The starting design is a 65-residue, two-helix minibinder that lies against a largely helical surface of PhoU, the phosphate-specific transport system accessory protein. All structures and binding outcomes described here are computed predictions, and none is an experimental measurement.

Target sequence: MDSLNLNKHISGQFNAELESIRTQVMTMGGMVEQQLSDAITAMHNQDSDLAKRVIEGDKNVNMMEVAIDEACVRIIAKRQPTASDLRLVMVISKTIAELERIGDVADKICRTALEKFSQQHQPLLVSLESLGRHTIQMLHDVLDAFARMDIDEAVRILS

Starting binder sequence: MKDLKKLSPEEAYEELYKIAMKKVEKAEKEIDGNDMDDEFKEAMKTLFRAALHLNLPIIMYLLSQ

Modelled complex:
Amino acid sequence: MDSLNLNKHISGQFNAELESIRTQVMTMGGMVEQQLSDAITAMHNQDSDLAKRVIEGDKNVNMMEVAIDEACVRIIAKRQPTASDLRLVMVISKTIAELERIGDVADKICRTALEKFSQQHQPLLVSLESLGRHTIQMLHDVLDAFARMDIDEAVRILS
Amino acid sequence: MKDLKKLSPEEAYEELYKIAMKKVEKAEKEIDGNDMDDEFKEAMKTLFRAALHLNLPIIMYLLSQ
């Protein structure tokens, strides 16, 4: 195997590693979207069983955050990426931190809802559900814009 | 909204942050106007802020490409 073919093989492995963390962050995003959707539904419908499932499911979000973070660290240590590749690793690292925080909120919503289900509690308002659904749509759209590399879509979400 | 591609990275971030904080202020006033449990209000505020904080680094990354 000549030097050019070896370098092409190594570059292919690096590109696969970058694509893998792109795929993993999108999978994590889908998990968080589902957790939020279920949390809002559980709160709105006073569904204790669904709330408990969201709380249990938060472990999977946290484990995925750790796994993606470890993959990012390994890529930096092994490949020492520069410029655009480093920017990709860095934005993924920031993204998984925020996704984990959003998953924690879904967990908190469900824990609070379970406490209130056992008490005399205030009616849940349609505006709270509406704001939650809007936030889920924002999350979905920005991650889709990231996957498609579509700056115009990403900016439009803030408008 | 200013043309973000013509701004320095620092100026672009500041412009995006201003827009995001206007949305946060509007949303938090709406949340506070609801007759609901304070713990739910705080959770919803945290959620909206976190969702907006997710947008900023993604937009900055896409601008750099």

Binder helix 2 forms most of the interface, setting F40, M44, L47, F48, L54, I58, I59, Y61 and L62 against mainly nonpolar target side chains. Its H53 and P57 lie beside the charged target residues E98 and K94. Helix 1 reaches target L158 and S159, while in the connecting loop binder N34 hydrogen-bonds to target S127 and binder D37 forms a salt bridge with target K116.

Each design is made from, and compared with, the parent sequence, meaning the best one up to that point. Edits always refer to binder residues.

## Design 1: Y61A

With Y61A, predicted affinity decreases sharply. The tyrosine, near the end of helix 2, spans target R87, L88, V91, F146 and M149, whereas alanine reaches only V91. The hydrogen bond from binder Q65 to target S84 also disappears. A methyl group is probably too small to cover this broad, mostly hydrophobic patch. The edit is dropped.

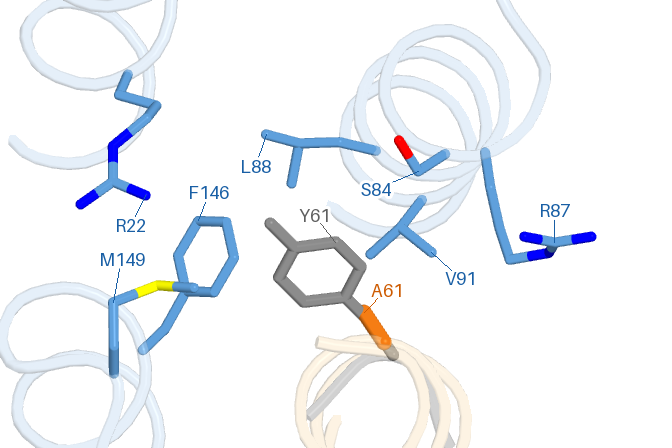
Y61A beside target R87, L88, V91, F146 and M149, with the old side chain in gray, the new one in orange and target residues in blue. Dashes in these pictures mark polar contacts in a single prediction; the text counts only contacts that most of the models share.

## Design 2: K23N

K23N leaves predicted affinity about the same and is not kept. This helix 1 lysine rests against target L158 and S159 and hydrogen-bonds to the backbone of both. The shorter asparagine retains only the bond to L158, which suggests that the extra reach and charge of lysine contribute little.

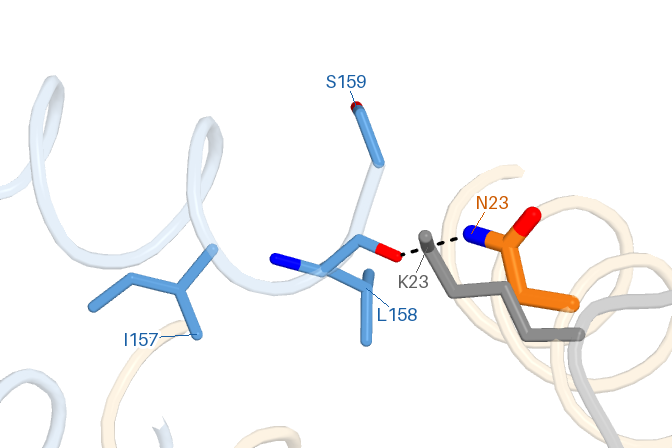
K23N next to target I157, L158 and S159.

## Design 3: L54F

L54F is computed to be unfavorable, so leucine stays. From the middle of helix 2, leucine contacts target T95, E98 and V142. Phenylalanine keeps these and adds target L99, I102, L139 and L143, but binder A50 loses target R101 and I102, and binder H53 loses target E98. The rigid ring may be too bulky here, gaining its own contacts by unseating the neighboring turn.

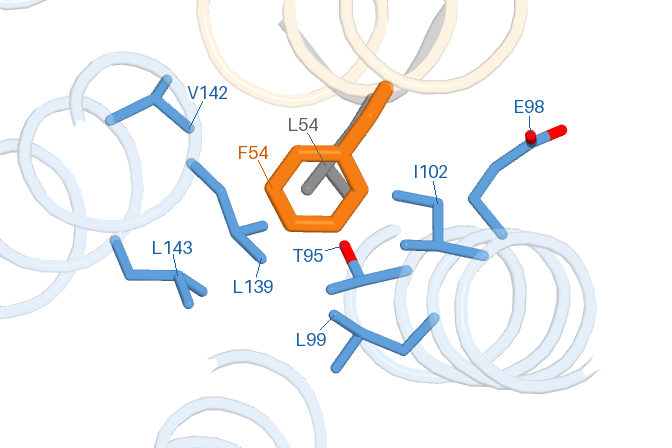
L54F among target T95, E98, L99, I102, L139, V142 and L143.

## Design 4: L52Y+P57Y

L52Y+P57Y comes out ahead in the prediction and becomes the parent sequence. Binder Y52 keeps the leucine's contact with target M138 and extends to L158, which binder I19 and K23 no longer lean against. Binder Y57 adds target E98 to the proline's contact with K94.

Both tyrosines offer more surface, and replacing proline restores a backbone amide hydrogen that may steady helix 2. Because the edits arrive together, the gain cannot be assigned to either.

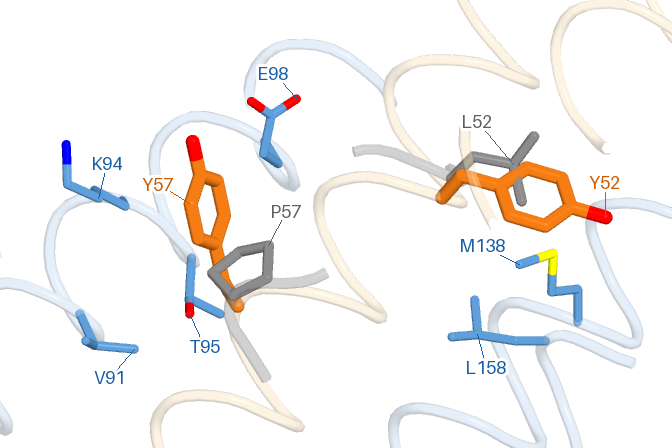
L52Y+P57Y with target K94, E98, M138 and L158.

## Design 5: L47M+Y61I

The predicted effect of L47M+Y61I is neutral, and the parent sequence stands. Methionine keeps the contacts of binder L47 with target L36 and T135, exchanging I102 for V105. Binder Y61, which in this parent also reaches target R22 and I92, gives way to an isoleucine that loses R22 and M149 but holds L88, V91, I92 and F146. Unlike alanine, isoleucine seems large enough for the patch, although compensation between the edits is possible.

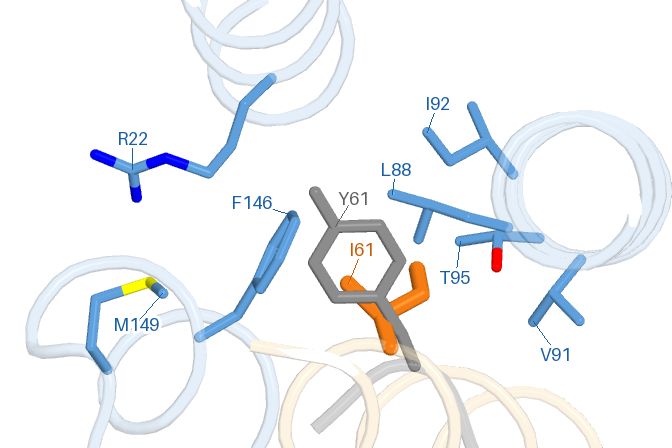
Y61I facing target R22, L88, V91, I92, F146 and M149.

## Design 6: K23N

On the new parent sequence, K23N again makes no appreciable difference to predicted affinity. Lysine's hydrogen bond to the backbone of target S159 is replaced by one from asparagine to the backbone of L158. The exchange appears even, and lysine remains.

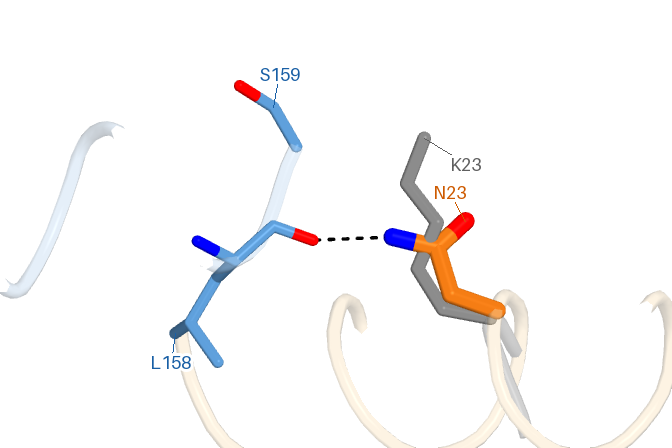
K23N alongside target L158 and S159.

## Design 7: A20L+L54V

A20L+L54V comes out level in the prediction and is not carried forward. In helix 1, leucine turns a marginal contact with target L158 into a steady one. Valine at binder position 54 keeps target T95 and E98, trading L99 and V142 for L139. The site may accept a smaller aliphatic residue more readily than phenylalanine, though A20L could mask a cost.

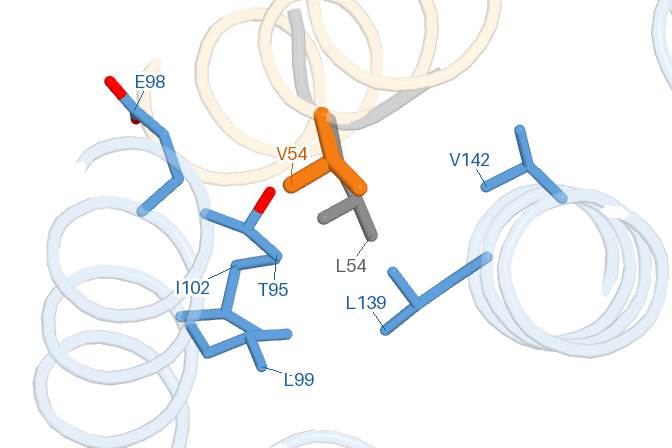
L54V amid target T95, E98, L99, L139 and V142.

## Design 8: K5R

K5R is computed to be neutral and is set aside. The lysine, in the binder's N-terminal loop, only grazes target D152, and arginine finds no lasting partner on the target. A swap that preserves charge at the fringe of the interface plausibly has little to alter.

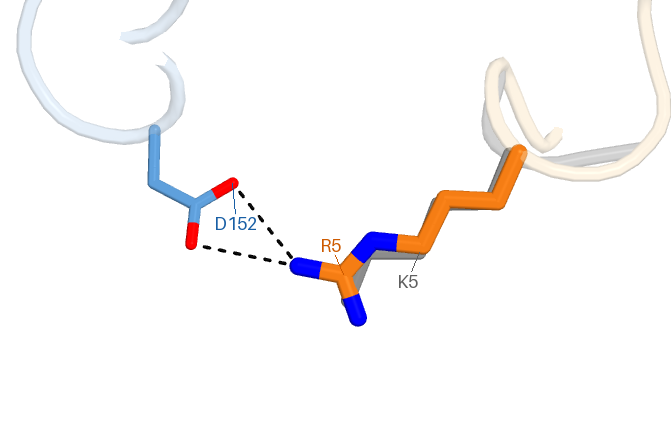
K5R near target D152.

## Design 9: N34V

Predicted affinity holds steady with N34V, and asparagine is retained. Valine cannot make the side-chain hydrogen bond from this loop position to target S127, and binder M36 also loses touch with that serine. The bond may be worth little because water can satisfy the same polar groups.

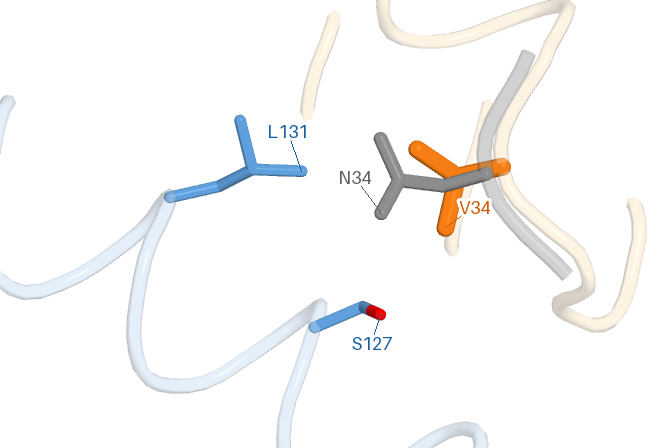
N34V with target S127 and L131.

## Design 10: K23N+N55L

K23N+N55L has no clear predicted effect, and neither edit is kept. Binder N23 again bonds to the backbone of target L158. In helix 2, N55 contacts target V142 and L158 and hydrogen-bonds to the backbone of A154. Leucine gives up that bond but spreads across target M138, V142, A154, I157 and L158, so added nonpolar contact may offset the polar loss.

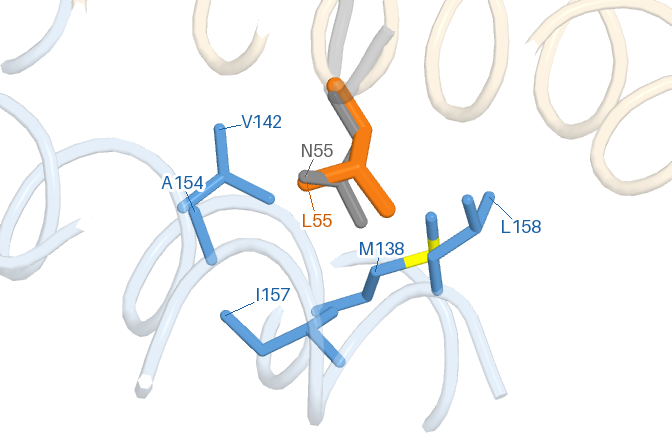
N55L against target M138, V142, A154, I157 and L158.

## Design 11: N55S

N55S ties with the parent sequence in the prediction and is not adopted. Serine loses the bond to target A154 and only brushes M138, V142, I157 and L158. Small contacts shift elsewhere, including a new bond from binder K23 to the backbone of target L158. With both serine and leucine tolerated, position 55 seems to bear little of the interface.

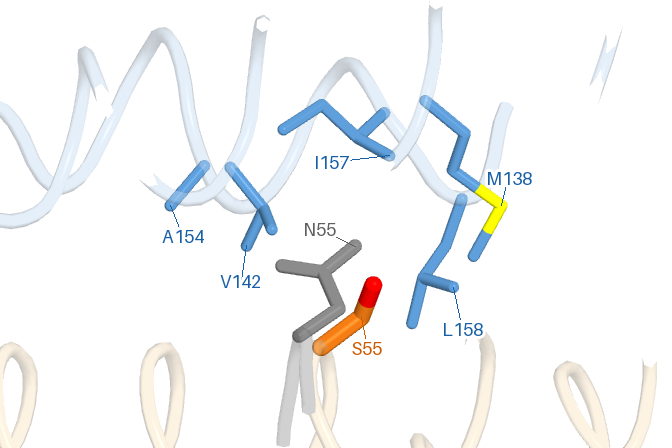
N55S near target M138, V142, A154, I157 and L158.

## Design 12: Y52I+L62Y

The predicted effect of Y52I+L62Y is negative, and the pair is discarded. Binder I52 keeps target M138 but no longer reaches L158, while Y62 meets the same target M149 and I151 as leucine did. Binder F48 also shifts from target L131 and H134 to M138. The cost could come from placing a shorter, beta-branched residue at 52, from extra bulk at 62, or from both.

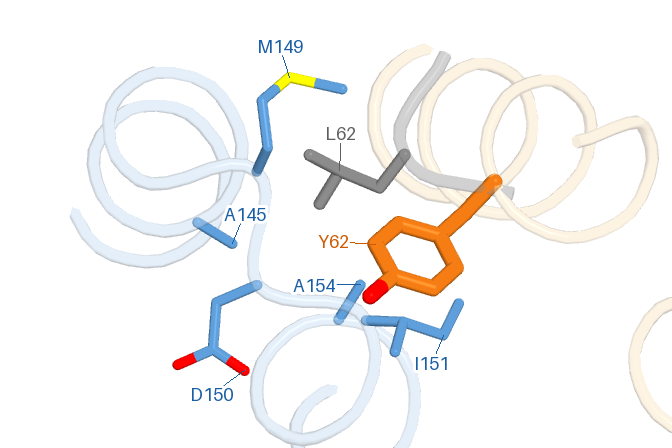
L62Y beside target M149, D150 and I151.

## Design 13: D37S+N55L

With D37S+N55L, predicted affinity is essentially unchanged, so the parent sequence stays. Serine removes the salt bridge from the binder's loop to target K116, and L55 repeats its broader contact around target M138 and I157. Since N55L also appears in the neutral design 10, the simplest reading is that the salt bridge adds little, as is common for charge pairs near solvent.

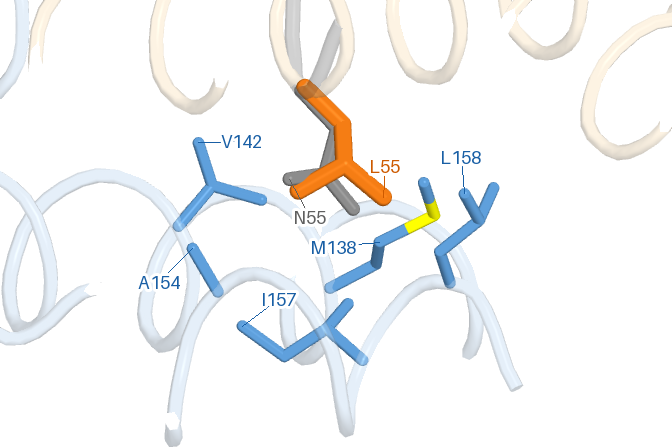
N55L surrounded by target M138, V142, A154, I157 and L158.

## Design 14: D35E+F48V

D35E+F48V is computed to be neither favorable nor unfavorable and is not retained. At binder loop position 35, either acid merely skims the target near L124. In helix 2, valine gives up the phenylalanine's contacts with target L131 and H134 and only just reaches T135. The ring may be dispensable, or gains elsewhere, such as binder F40 meeting target M43, may compensate.

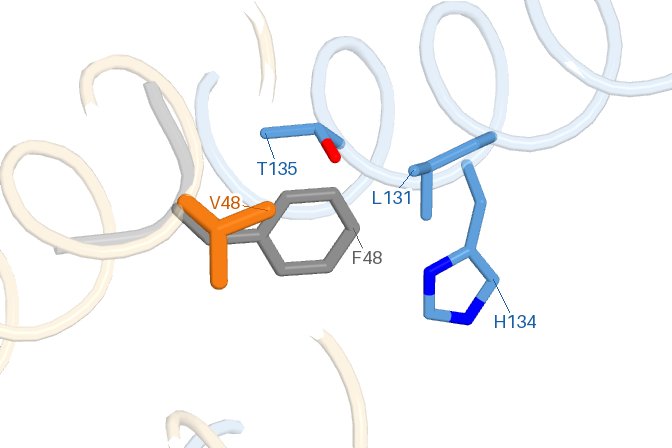
F48V opposite target L131, H134 and T135.

## Design 15: Y61H

Y61H leaves the prediction about where it was, and tyrosine stays. Histidine keeps target R22, L88, I92 and F146, loses V91 and M149, and adds a hydrogen bond to R22. Taken with the alanine and isoleucine variants, this suggests that binder position 61 needs enough bulk to cover the patch around target L88 and F146, which several side chains can supply.

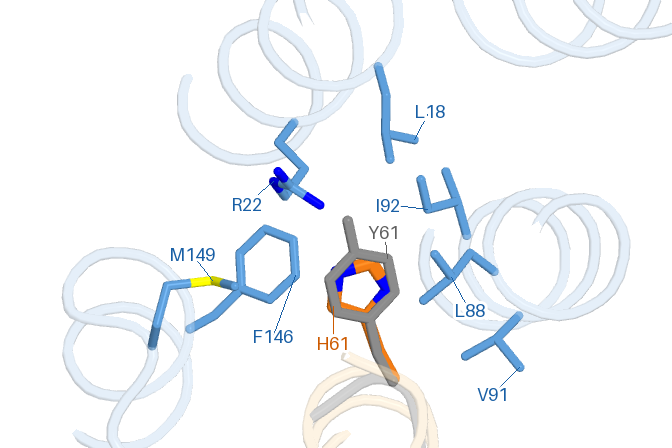
Y61H among target R22, L88, V91, I92, F146 and M149.

## Design 16: D35H

The predicted effect of D35H is negligible, and the edit is not kept. Aspartate scarcely reaches target L124, whereas histidine settles against L125, and binder N55 picks up target M138. The added loop contact is probably too peripheral to matter.

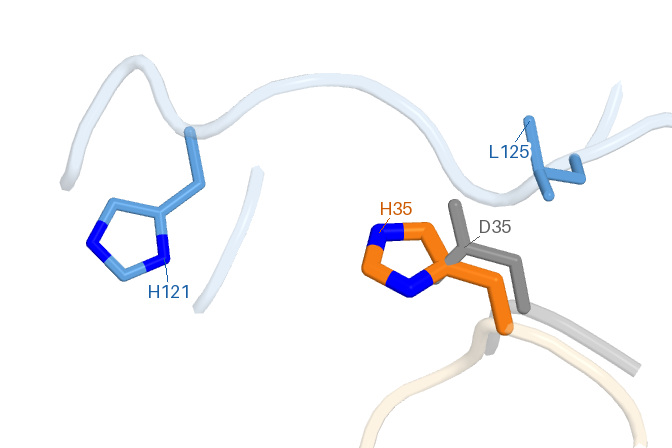
D35H next to target H121 and L125.

## Design 17: K23N+I58V

K23N+I58V comes out even in the prediction, leaving the parent sequence in place. Binder N23 once more moves the backbone hydrogen bond from target S159 to L158. In helix 2, valine contacts target V142 and F146 just as isoleucine does, so a branched side chain one carbon smaller appears sufficient.

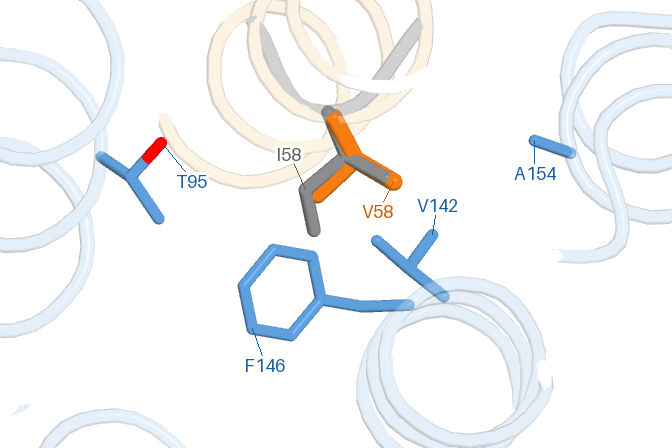
I58V against target V142 and F146.

## Design 18: H53M

Predicted affinity increases with H53M, and this design becomes the parent sequence. Histidine and methionine both lie against target E98. Elsewhere, binder P9 gains target R87 and binder I19 regains target L158, while binder L16 and Y52 lose L158 and binder A51 loses target M138.

These contacts do not readily explain the gain. Methionine favors helices more than histidine does, and its flexible chain may fit better along the nonpolar stem of the glutamate, but both ideas are conjecture.

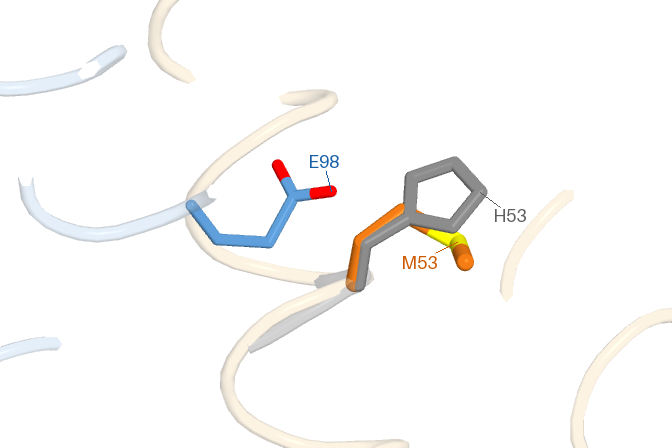
H53M beside target E98.

## Design 19: A51L+I59M

A51L+I59M produces no real change in predicted affinity and is not carried forward. Binder A51 makes only glancing contact with target I102 and M138, whereas leucine engages both, along with T135 and L139. Binder M59 adds target I151 to the isoleucine's A154, V155 and L158. Helix 2 apparently has room for both residues, but the contacts do not show why fuller packing brings no benefit.

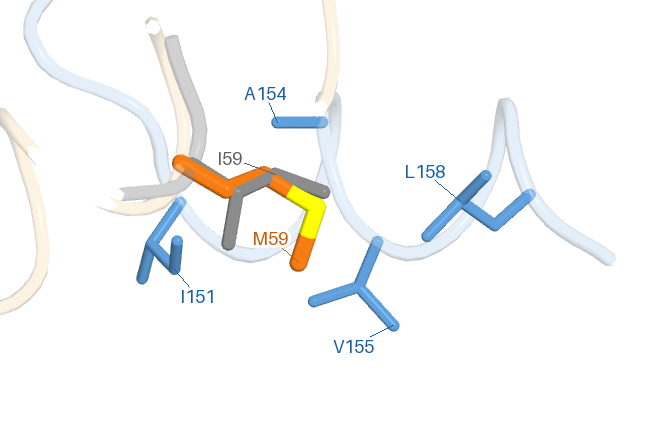
I59M with target I151, A154, V155 and L158.

## The final design and what the target favors

The best sequence overall is design 18, which carries L52Y+H53M+P57Y. It comes out ahead of the starting design in the prediction, and its interface is modelled with confidence.

Final binder sequence: MKDLKKLSPEEAYEELYKIAMKKVEKAEKEIDGNDMDDEFKEAMKTLFRAAYMLNLYIIMYLLSQ

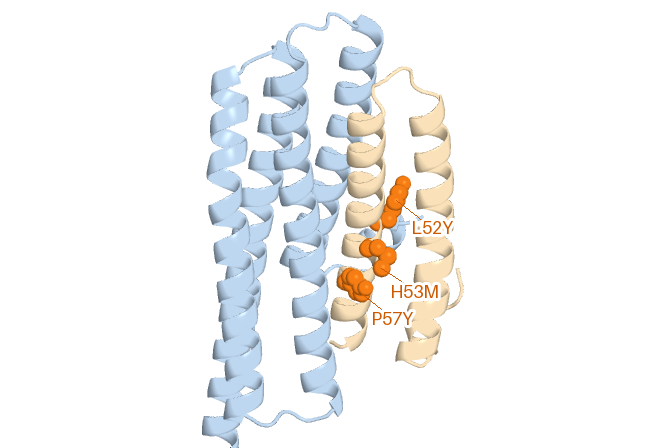
The whole final complex, with the target in pale blue, the binder in pale orange and the side chains of L52Y+H53M+P57Y as orange spheres.

The predictions favor a long helix with a continuous hydrophobic face. Binder F40, M44 and L47 cover the region around target M43, L128 and I102, while L54, I58, I59, Y61 and L62 continue toward target V142, F146 and I151. The roles of F40 and M44 rest on modelled contacts alone. Binder position 61 calls for a substantial side chain, with tyrosine, histidine and probably isoleucine all serving, and position 54 suits a moderate aliphatic residue such as leucine. On the flanks, the predictions favor methionine at 53 beside target E98 and, as a pair, tyrosines at 52 and 57 beside target M138 and K94.

They disfavor alanine at binder position 61, phenylalanine at 54 and the combination Y52I+L62Y. The edits tried in the loops and at positions 23 and 55 offer no computed advantage, and extra contacts alone are an unreliable guide to higher predicted affinity.